Client: The target is the HTH-type transcriptional regulator YodB, from Actinomycetes.

Target sequence: MNAHSGSSCDRNNVYAAMCPCREMLDLLANKWSALILGALEEGPLRFGELKRKLEGVSPKVLSQTLKRLEEQDLLTRTVYAEVPARVDYELTDLGYGASVPLKGLRDWVEENVG

Starting minibinder: SSKLERLFRRILKIKRKYLRKLRKTKDIDAAVAYRREGLRKAFKVFQEIFEESRRIGDYRYERLARREFREFRETSKEIVLEIAAQ

The predicted pose of the binder on its target:
Amino acid sequence: MNAHSGSSCDRNNVYAAMCPCREMLDLLANKWSALILGALEEGPLRFGELKRKLEGVSPKVLSQTLKRLEEQDLLTRTVYAEVPARVDYELTDLGYGASVPLKGLRDWVEENVG
Amino acid sequence: SSKLERLFRRILKIKRKYLRKLRKTKDIDAAVAYRREGLRKAFKVFQEIFEESRRIGDYRYERLARREFREFRETSKEIVLEIAAQ
């Protein structure tokens, strides 16, 4: 729709309604997404470790948010072959890239809410 | 010489240290813990590189550190997966 002029877009534009970057922005604006990415900066964590660190999150919301983040390649799920099987979540390169600006947002909120 | 060069050398040292620990470890729980500790330490140095790069407007070391961090993450994961599979 927005691109019917026949020109290709040379870059993403968050103010364009049809830009795929809007979906990424929408995901990252989610409270639990931001907290999950921050928690995983310290390295891989299991589901239970994430749930304990993210006080107040339900297992259902955590699972749904992890799936969305994985779908966007911000984290990956690793299954280790042991007994019982160990499953870890960890940031991808893209996830570490996103976590840096989100730390600024978390720091600002911590400093300015009182 | 520069602060960025010192920080980059620290990432290289962390990578070497923790890969060596991982290659000597056969216990999966210890391997996961060593990898987590190494990633945590490397990321903290990467954050310092990120901040200093913005301060002086020189992004070369950020690109190099990002590559080294990715390689460390991938290589250490492969080692841990091998330990888990025996």

Consultant: Every structure and outcome here comes from a computed prediction of the interface, not from measurement.

Client: In the first trial, binder Val32 touches target Arg86, and binder Gln47 touches target Lys103. Is the binder improved by Val32Leu + Gln47Arg?

Consultant: It appears so in the prediction, and this becomes the reference, the design that later replacements build on. Leu32 also reaches target Tyr80, while Arg47 adds a salt bridge to target Glu41. Either could explain the gain.

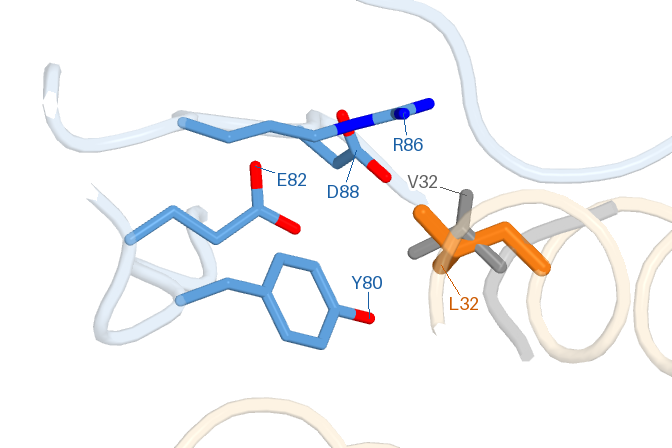
Val32Leu near target Tyr80 and Arg86, with the old side chain gray, the new one orange and target residues blue. Only one of the repeated predictions is pictured each time, with dashes for its possible hydrogen bonds; only those that persist from model to model count as bonds in the text.

Client: Leu32 rests against target Tyr80 and Arg86; Arg67 has no lasting contact. Sort Leu32Ala + Arg67Lys: stronger binder, weaker binder or no change?

Consultant: No predicted change, so the reference stays. Ala32 only grazes target Arg86, and Lys67 remains unengaged. A new salt bridge from binder Asp29 to Arg86 may offset the lost packing.

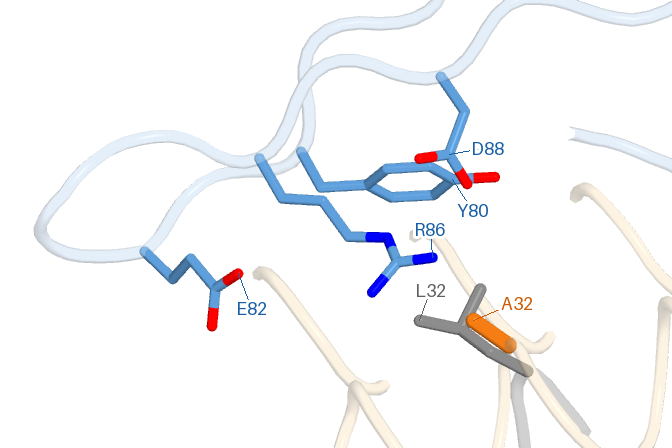
Leu32Ala near target Tyr80 and Arg86.

Client: Arg35 forms a salt bridge with target Glu90, and Ala84 touches target Tyr80. Following Arg35Leu + Ala84Val, how does binding compare with the reference?

Consultant: It is predicted to be far worse, with no reliable placement of the binder. Losing the charge pair or crowding Tyr80 could be responsible.

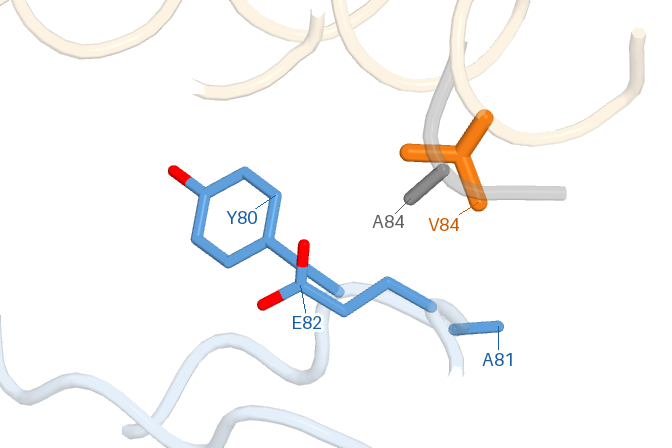
Ala84Val near target Tyr80, Ala81 and Glu82.

Client: Next to Arg35 and its bridge, binder Arg36 touches target Glu42 and hydrogen-bonds to the backbone of Gly43 and Pro44. Does binding rise after Arg35Ile + Arg36Glu?

Consultant: No, predicted binding falls sharply, and the new contacts are uncertain. Removing two positive charges and adding a negative one probably suits this acidic surface poorly.

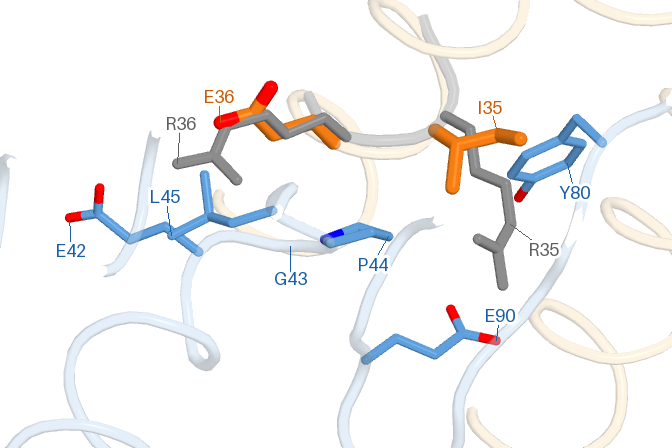
Arg35Ile + Arg36Glu laid onto the earlier pose, near target Glu42, Pro44 and Glu90.

Client: Leu32 meets target Tyr80 and Arg86, and Arg40 meets target Glu42. Tell me plainly whether Leu32Arg + Arg40Lys helps or harms.

Consultant: Neither, really, as modelled. Both keep those contacts. Arg32 gains a salt bridge to target Glu82 but sits near the positive Arg86, so attraction and repulsion may cancel.

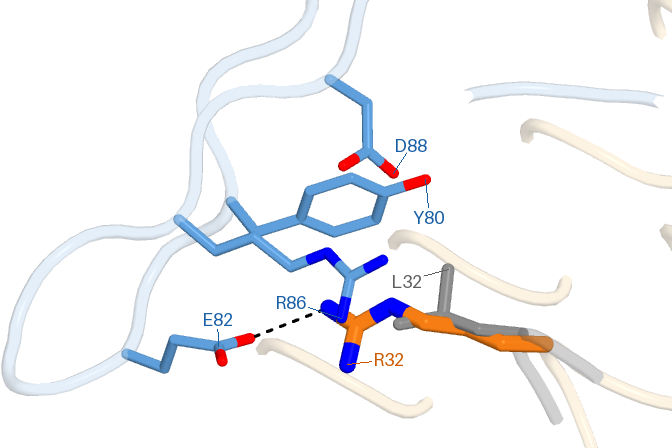
Leu32Arg near target Tyr80, Glu82 and Arg86.

Client: Arg40 lies against target Glu42, and Arg70 pairs with target Asp93. Can Arg40His + Arg70Met be regarded as beneficial?

Consultant: No, it is predicted to be very detrimental. Both still touch their partners, but methionine cannot form the salt bridge and histidine is mostly neutral. Contact without positive charge seems insufficient at one or both sites.

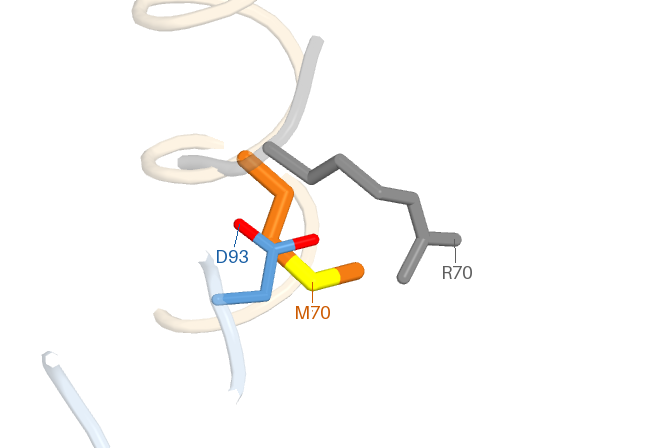
Arg70Met beside target Asp93.

Client: Leu32 contacts target Tyr80 and Arg86, while Arg36 holds the target's loop at Gly43 and Pro44. Is the binder improved by Leu32Glu + Arg36Tyr?

Consultant: It appears not; modelled binding worsens greatly, and no dependable arrangement emerges. Tyrosine may fail to reproduce arginine's backbone hydrogen bonds, and Glu32 may be repelled by target Glu82.

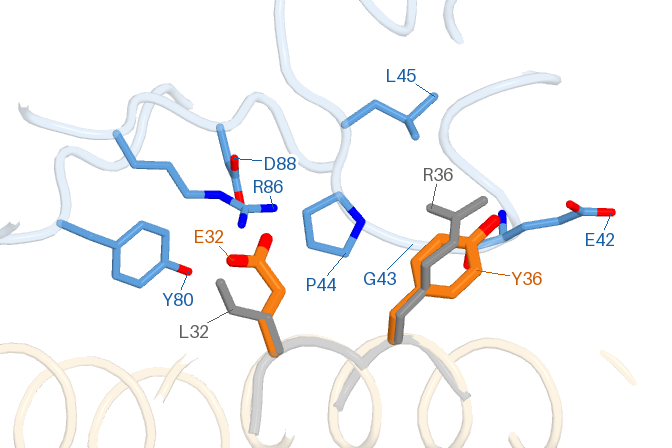
Leu32Glu + Arg36Tyr laid onto the earlier pose, near target Gly43, Pro44, Tyr80 and Arg86.

Client: Arg35 pairs with target Glu90, and Ala84 sits against target Tyr80. Does Arg35His + Ala84Leu count as stronger, weaker or unchanged?

Consultant: Much weaker in the prediction, which cannot settle on a complex. Histidine is probably a poor substitute in the salt bridge, and leucine may be too bulky.

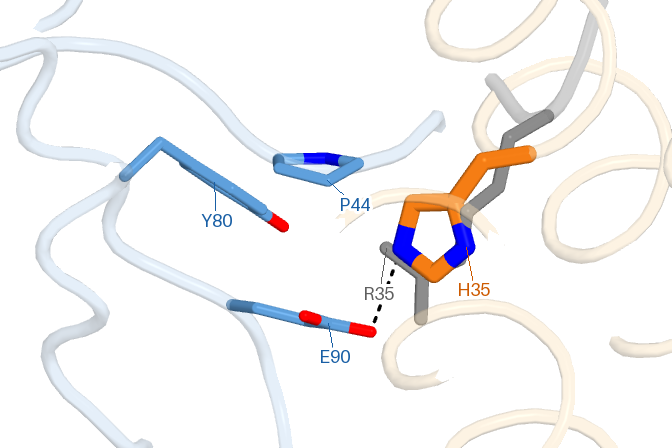
Arg35His near target Pro44, Tyr80 and Glu90.

Client: Arg35 and Arg40 meet target Glu90 and Glu42, respectively. How does Arg35Thr + Arg40Ala compare with the reference?

Consultant: It is expected to bind far worse, and its position is unresolved. With binder Ala84 untouched this time, suspicion grows that Arg35 matters, although it is never replaced alone.

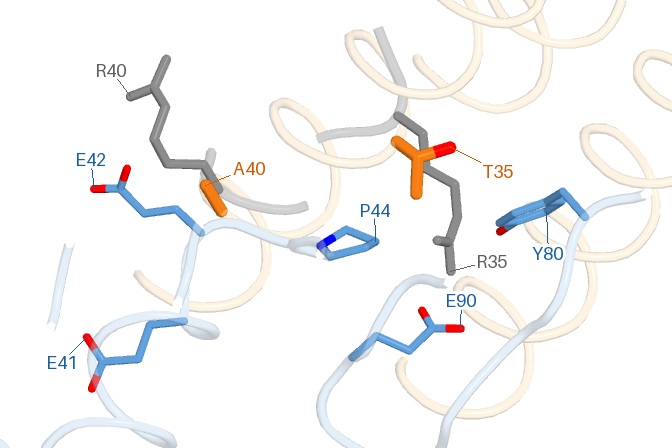
Arg35Thr + Arg40Ala near target Glu41, Glu42 and Glu90.

Client: Ile28 touches target Glu82, and Phe50 touches target Val100. Determine whether binding rises after Ile28Leu + Phe50Tyr.

Consultant: No, computed binding stays flat. Each keeps its partner, probably because both replacements roughly preserve side-chain size and character.

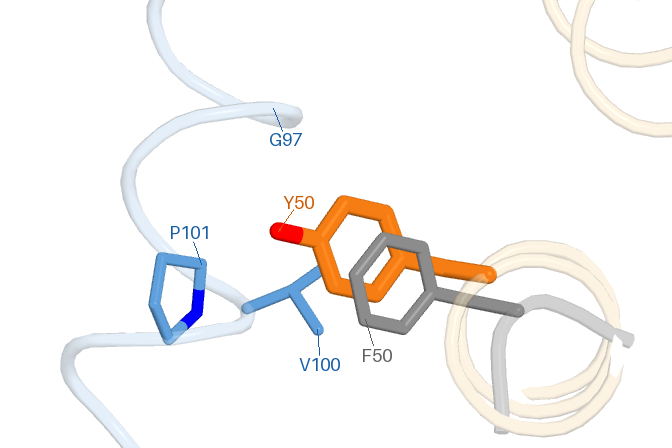
Phe50Tyr near target Gly97, Val100 and Pro101.

Client: Leu39 leans on target Pro44, and Ala84 on target Tyr80. Does Leu39Met + Ala84Leu help or harm?

Consultant: It harms predicted binding badly. Met39 shifts to target Tyr96, Leu84 still meets Tyr80, and binder Arg73 loses its bridge to target Asp93 while binder Arg66 gains one. The replacements may seat the helices less favorably.

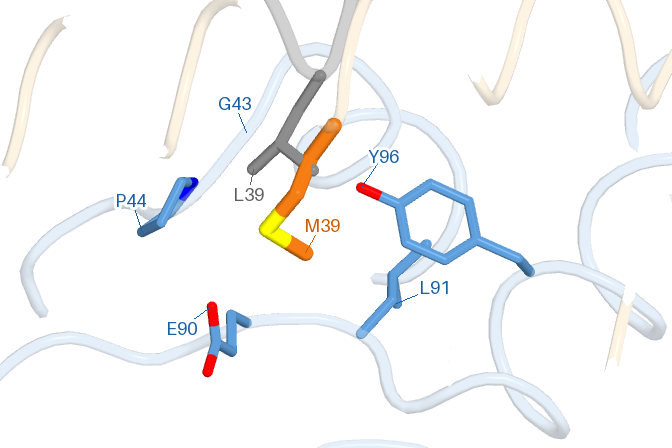
Leu39Met near target Pro44 and Tyr96.

Client: Phe50 contacts target Val100, while Arg66 only brushes target Gly97. Can Phe50Tyr + Arg66Phe be considered beneficial?

Consultant: Yes, it is predicted to be, and both enter the reference. Tyr50 keeps Val100, Phe66 reaches target Tyr96, and binder Asp29 pairs with target Arg86. The new aromatic contact is a plausible cause, since Phe50Tyr brings no gain alongside Ile28Leu.

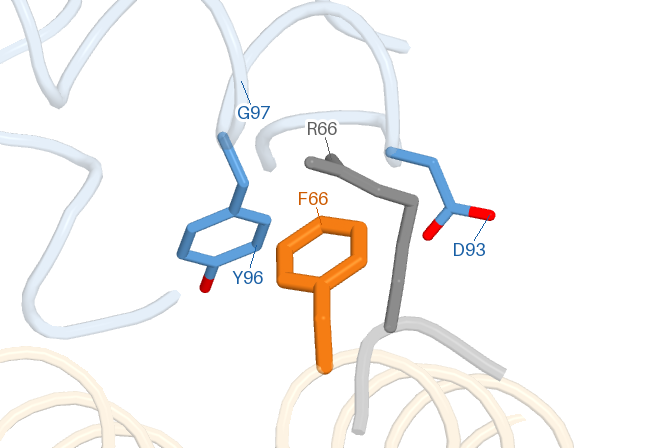
Arg66Phe near target Asp93, Tyr96 and Gly97.

Client: Phe69 and Arg73 both touch target Tyr96; Arg73 also meets target Thr92 and bridges to Glu90 and Asp93. Is the binder improved by Phe69Val + Arg73Trp?

Consultant: It appears not; predicted binding drops steeply, leaving no trustworthy structure. Valine may be too short to reach Tyr96, and tryptophan cannot supply the salt bridges.

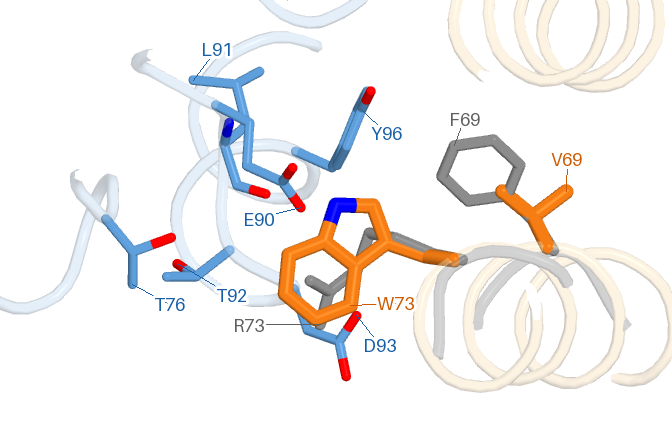
Phe69Val + Arg73Trp laid onto the earlier pose, near target Glu90, Asp93 and Tyr96.

Client: Asp29 pairs with target Arg86, close to the like-charged Glu82, and Phe69 meets target Tyr96. Sort Asp29Glu + Phe69Ala: stronger, weaker or no change?

Consultant: Far weaker, as computed. Glu29 keeps the same neighbors, but Ala69 loses Tyr96, and binder Arg36 loses packing against the target's loop. The missing ring is the likelier cause.

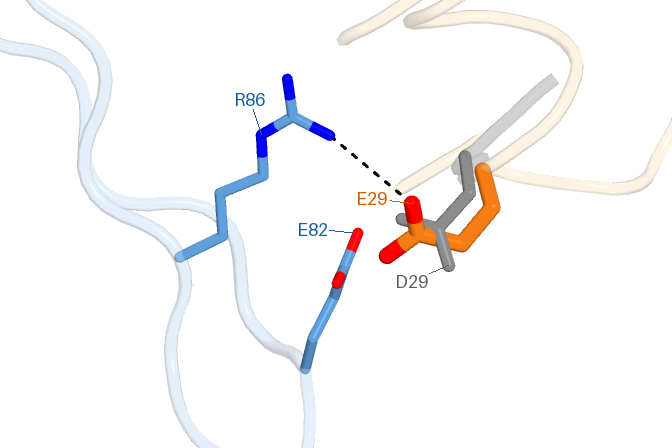
Asp29Glu near target Glu82 and Arg86.

Client: Arg47 bridges to target Glu41 and touches Lys103, while Phe69 adjoins target Tyr96. Following Arg47Lys + Phe69Leu, how does the binder compare?

Consultant: It is predicted to bind far worse than the reference. Lys47 switches its bridge to target Glu42, and Leu69 makes no lasting contact. Similar charge or hydrophobicity may not be enough without the same reach and shape.

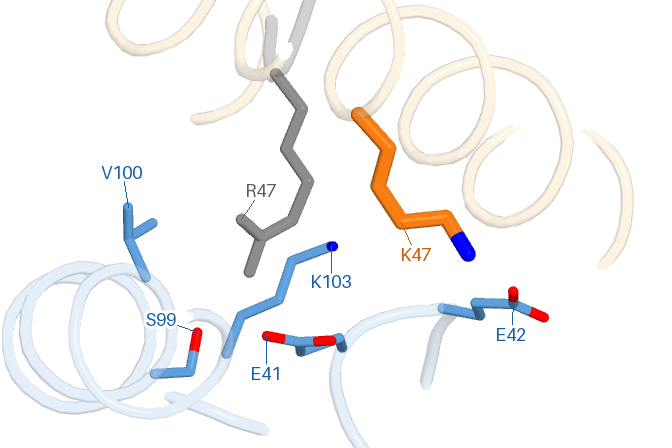
Arg47Lys near target Glu41, Glu42 and Lys103.

Client: Phe43 lies against target Glu41 and Tyr96, and Ala84 now just skims target Tyr80. Does binding rise after Phe43Ile + Ala84Thr?

Consultant: No, modelled binding falls a long way. Both still touch those partners, but binder Arg36 and Leu39 lose their packing against target Pro44. Either branched side chain could disturb the neighboring fit.

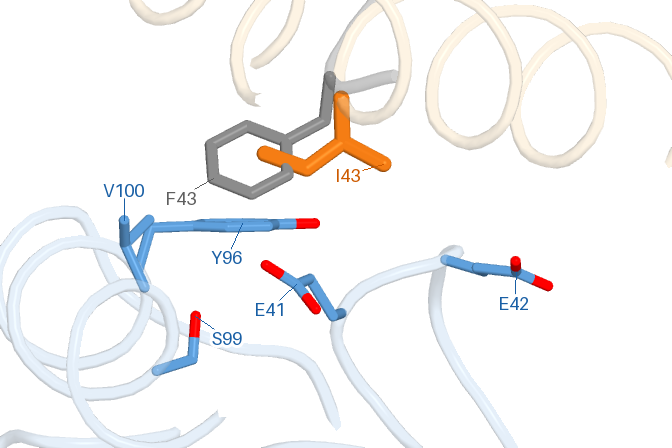
Phe43Ile near target Glu41, Tyr96 and Val100.

Client: Leu32 touches target Tyr80 and Arg86, and Arg47 pairs with target Glu41. Plainly, does going back with Leu32Val + Arg47Gln help or harm?

Consultant: It greatly harms predicted binding. Val32 keeps both contacts, whereas Gln47 offers Glu41 a hydrogen bond in place of a salt bridge. Since position 32 tolerates alanine and arginine, losing Arg47 is the likelier explanation.

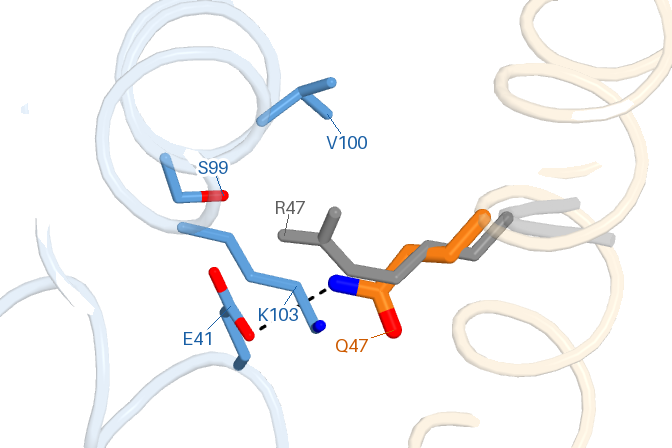
Arg47Gln near target Glu41, Ser99 and Lys103.

Client: Binder Lys13 has no regular target partner, and binder Val80 touches target Tyr80. Is Lys13Arg + Val80Ala beneficial?

Consultant: Yes, by the prediction, and the reference takes both. Arg13 stays out of contact, Ala80 still meets Tyr80, and binder Ala84 gains target Ala81. The smaller side chain may let the helix settle closer, though neither replacement is isolated.

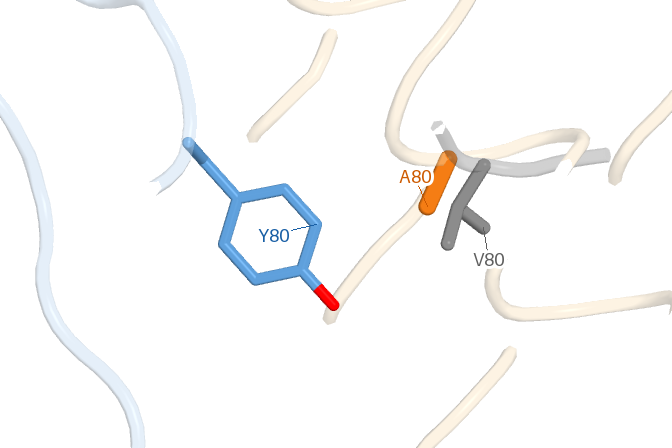
Val80Ala beside target Tyr80.

Client: Tyr50 touches target Val100, and Leu81 touches target Tyr80. Is the binder improved by Tyr50His + Leu81Gln?

Consultant: It appears not; predicted binding is about the same, so the reference stays. Both contacts persist, suggesting that these positions can accommodate polar side chains.

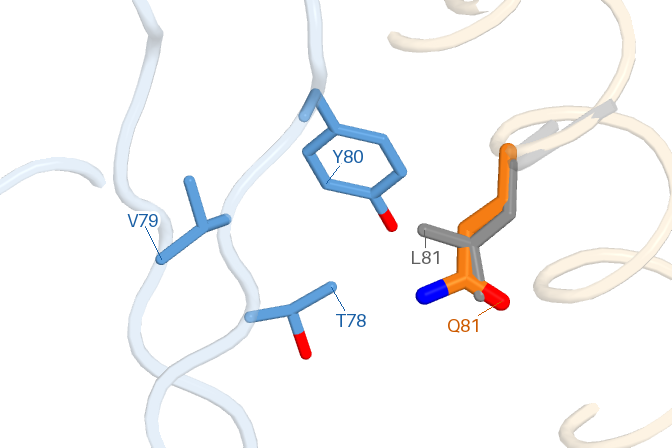
Leu81Gln near target Thr78, Val79 and Tyr80.

Client: Which design is best overall?

Consultant: The one carrying Lys13Arg + Val32Leu + Gln47Arg + Phe50Tyr + Arg66Phe + Val80Ala. It is predicted to bind far better than the start, with a confidently modelled interface.

Final sequence: SSKLERLFRRILRIKRKYLRKLRKTKDIDAALAYRREGLRKAFKVFREIYEESRRIGDYRYERLAFREFREFRETSKEIALEIAAQ

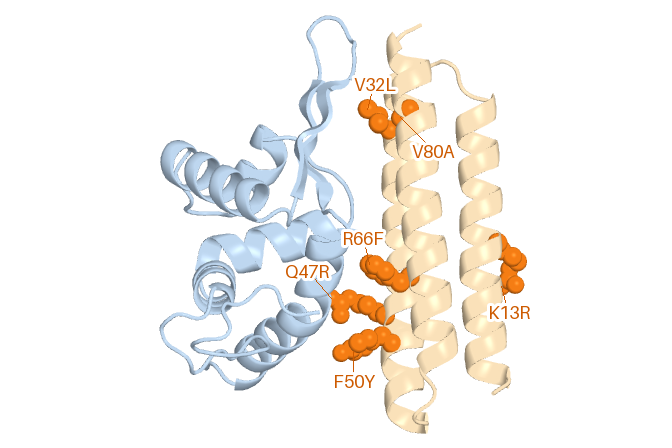
The final complex, with the target pale blue, the binder pale orange and side chains that differ from the start as orange spheres.

Client: What does this target want from a binder?

Consultant: The predictions favor positive side chains along the binder's second and third helices, facing the target's acidic residues: Arg35 and Lys77 at Glu90, Arg47 at Glu41, Arg70 and Arg73 at Asp93, and arginine or lysine at position 40 beside Glu42. Binder Arg36 adds a hydrogen bond to the backbone of target Pro44.

They also favor aromatic rings around target Tyr96, supplied by binder Phe43, Phe66 and Phe69, along with Leu39 against target Pro44 and small alanines at binder positions 80 and 84 beside target Tyr80. Binder positions 28, 32, 50 and 81 appear more forgiving.

Because the replacements come in pairs, individual roles remain inferences. Still, the predictions argue against removing those positive charges, swapping Arg47 even for lysine, trading the rings at 43 or 69 for aliphatic side chains, or enlarging Ala84.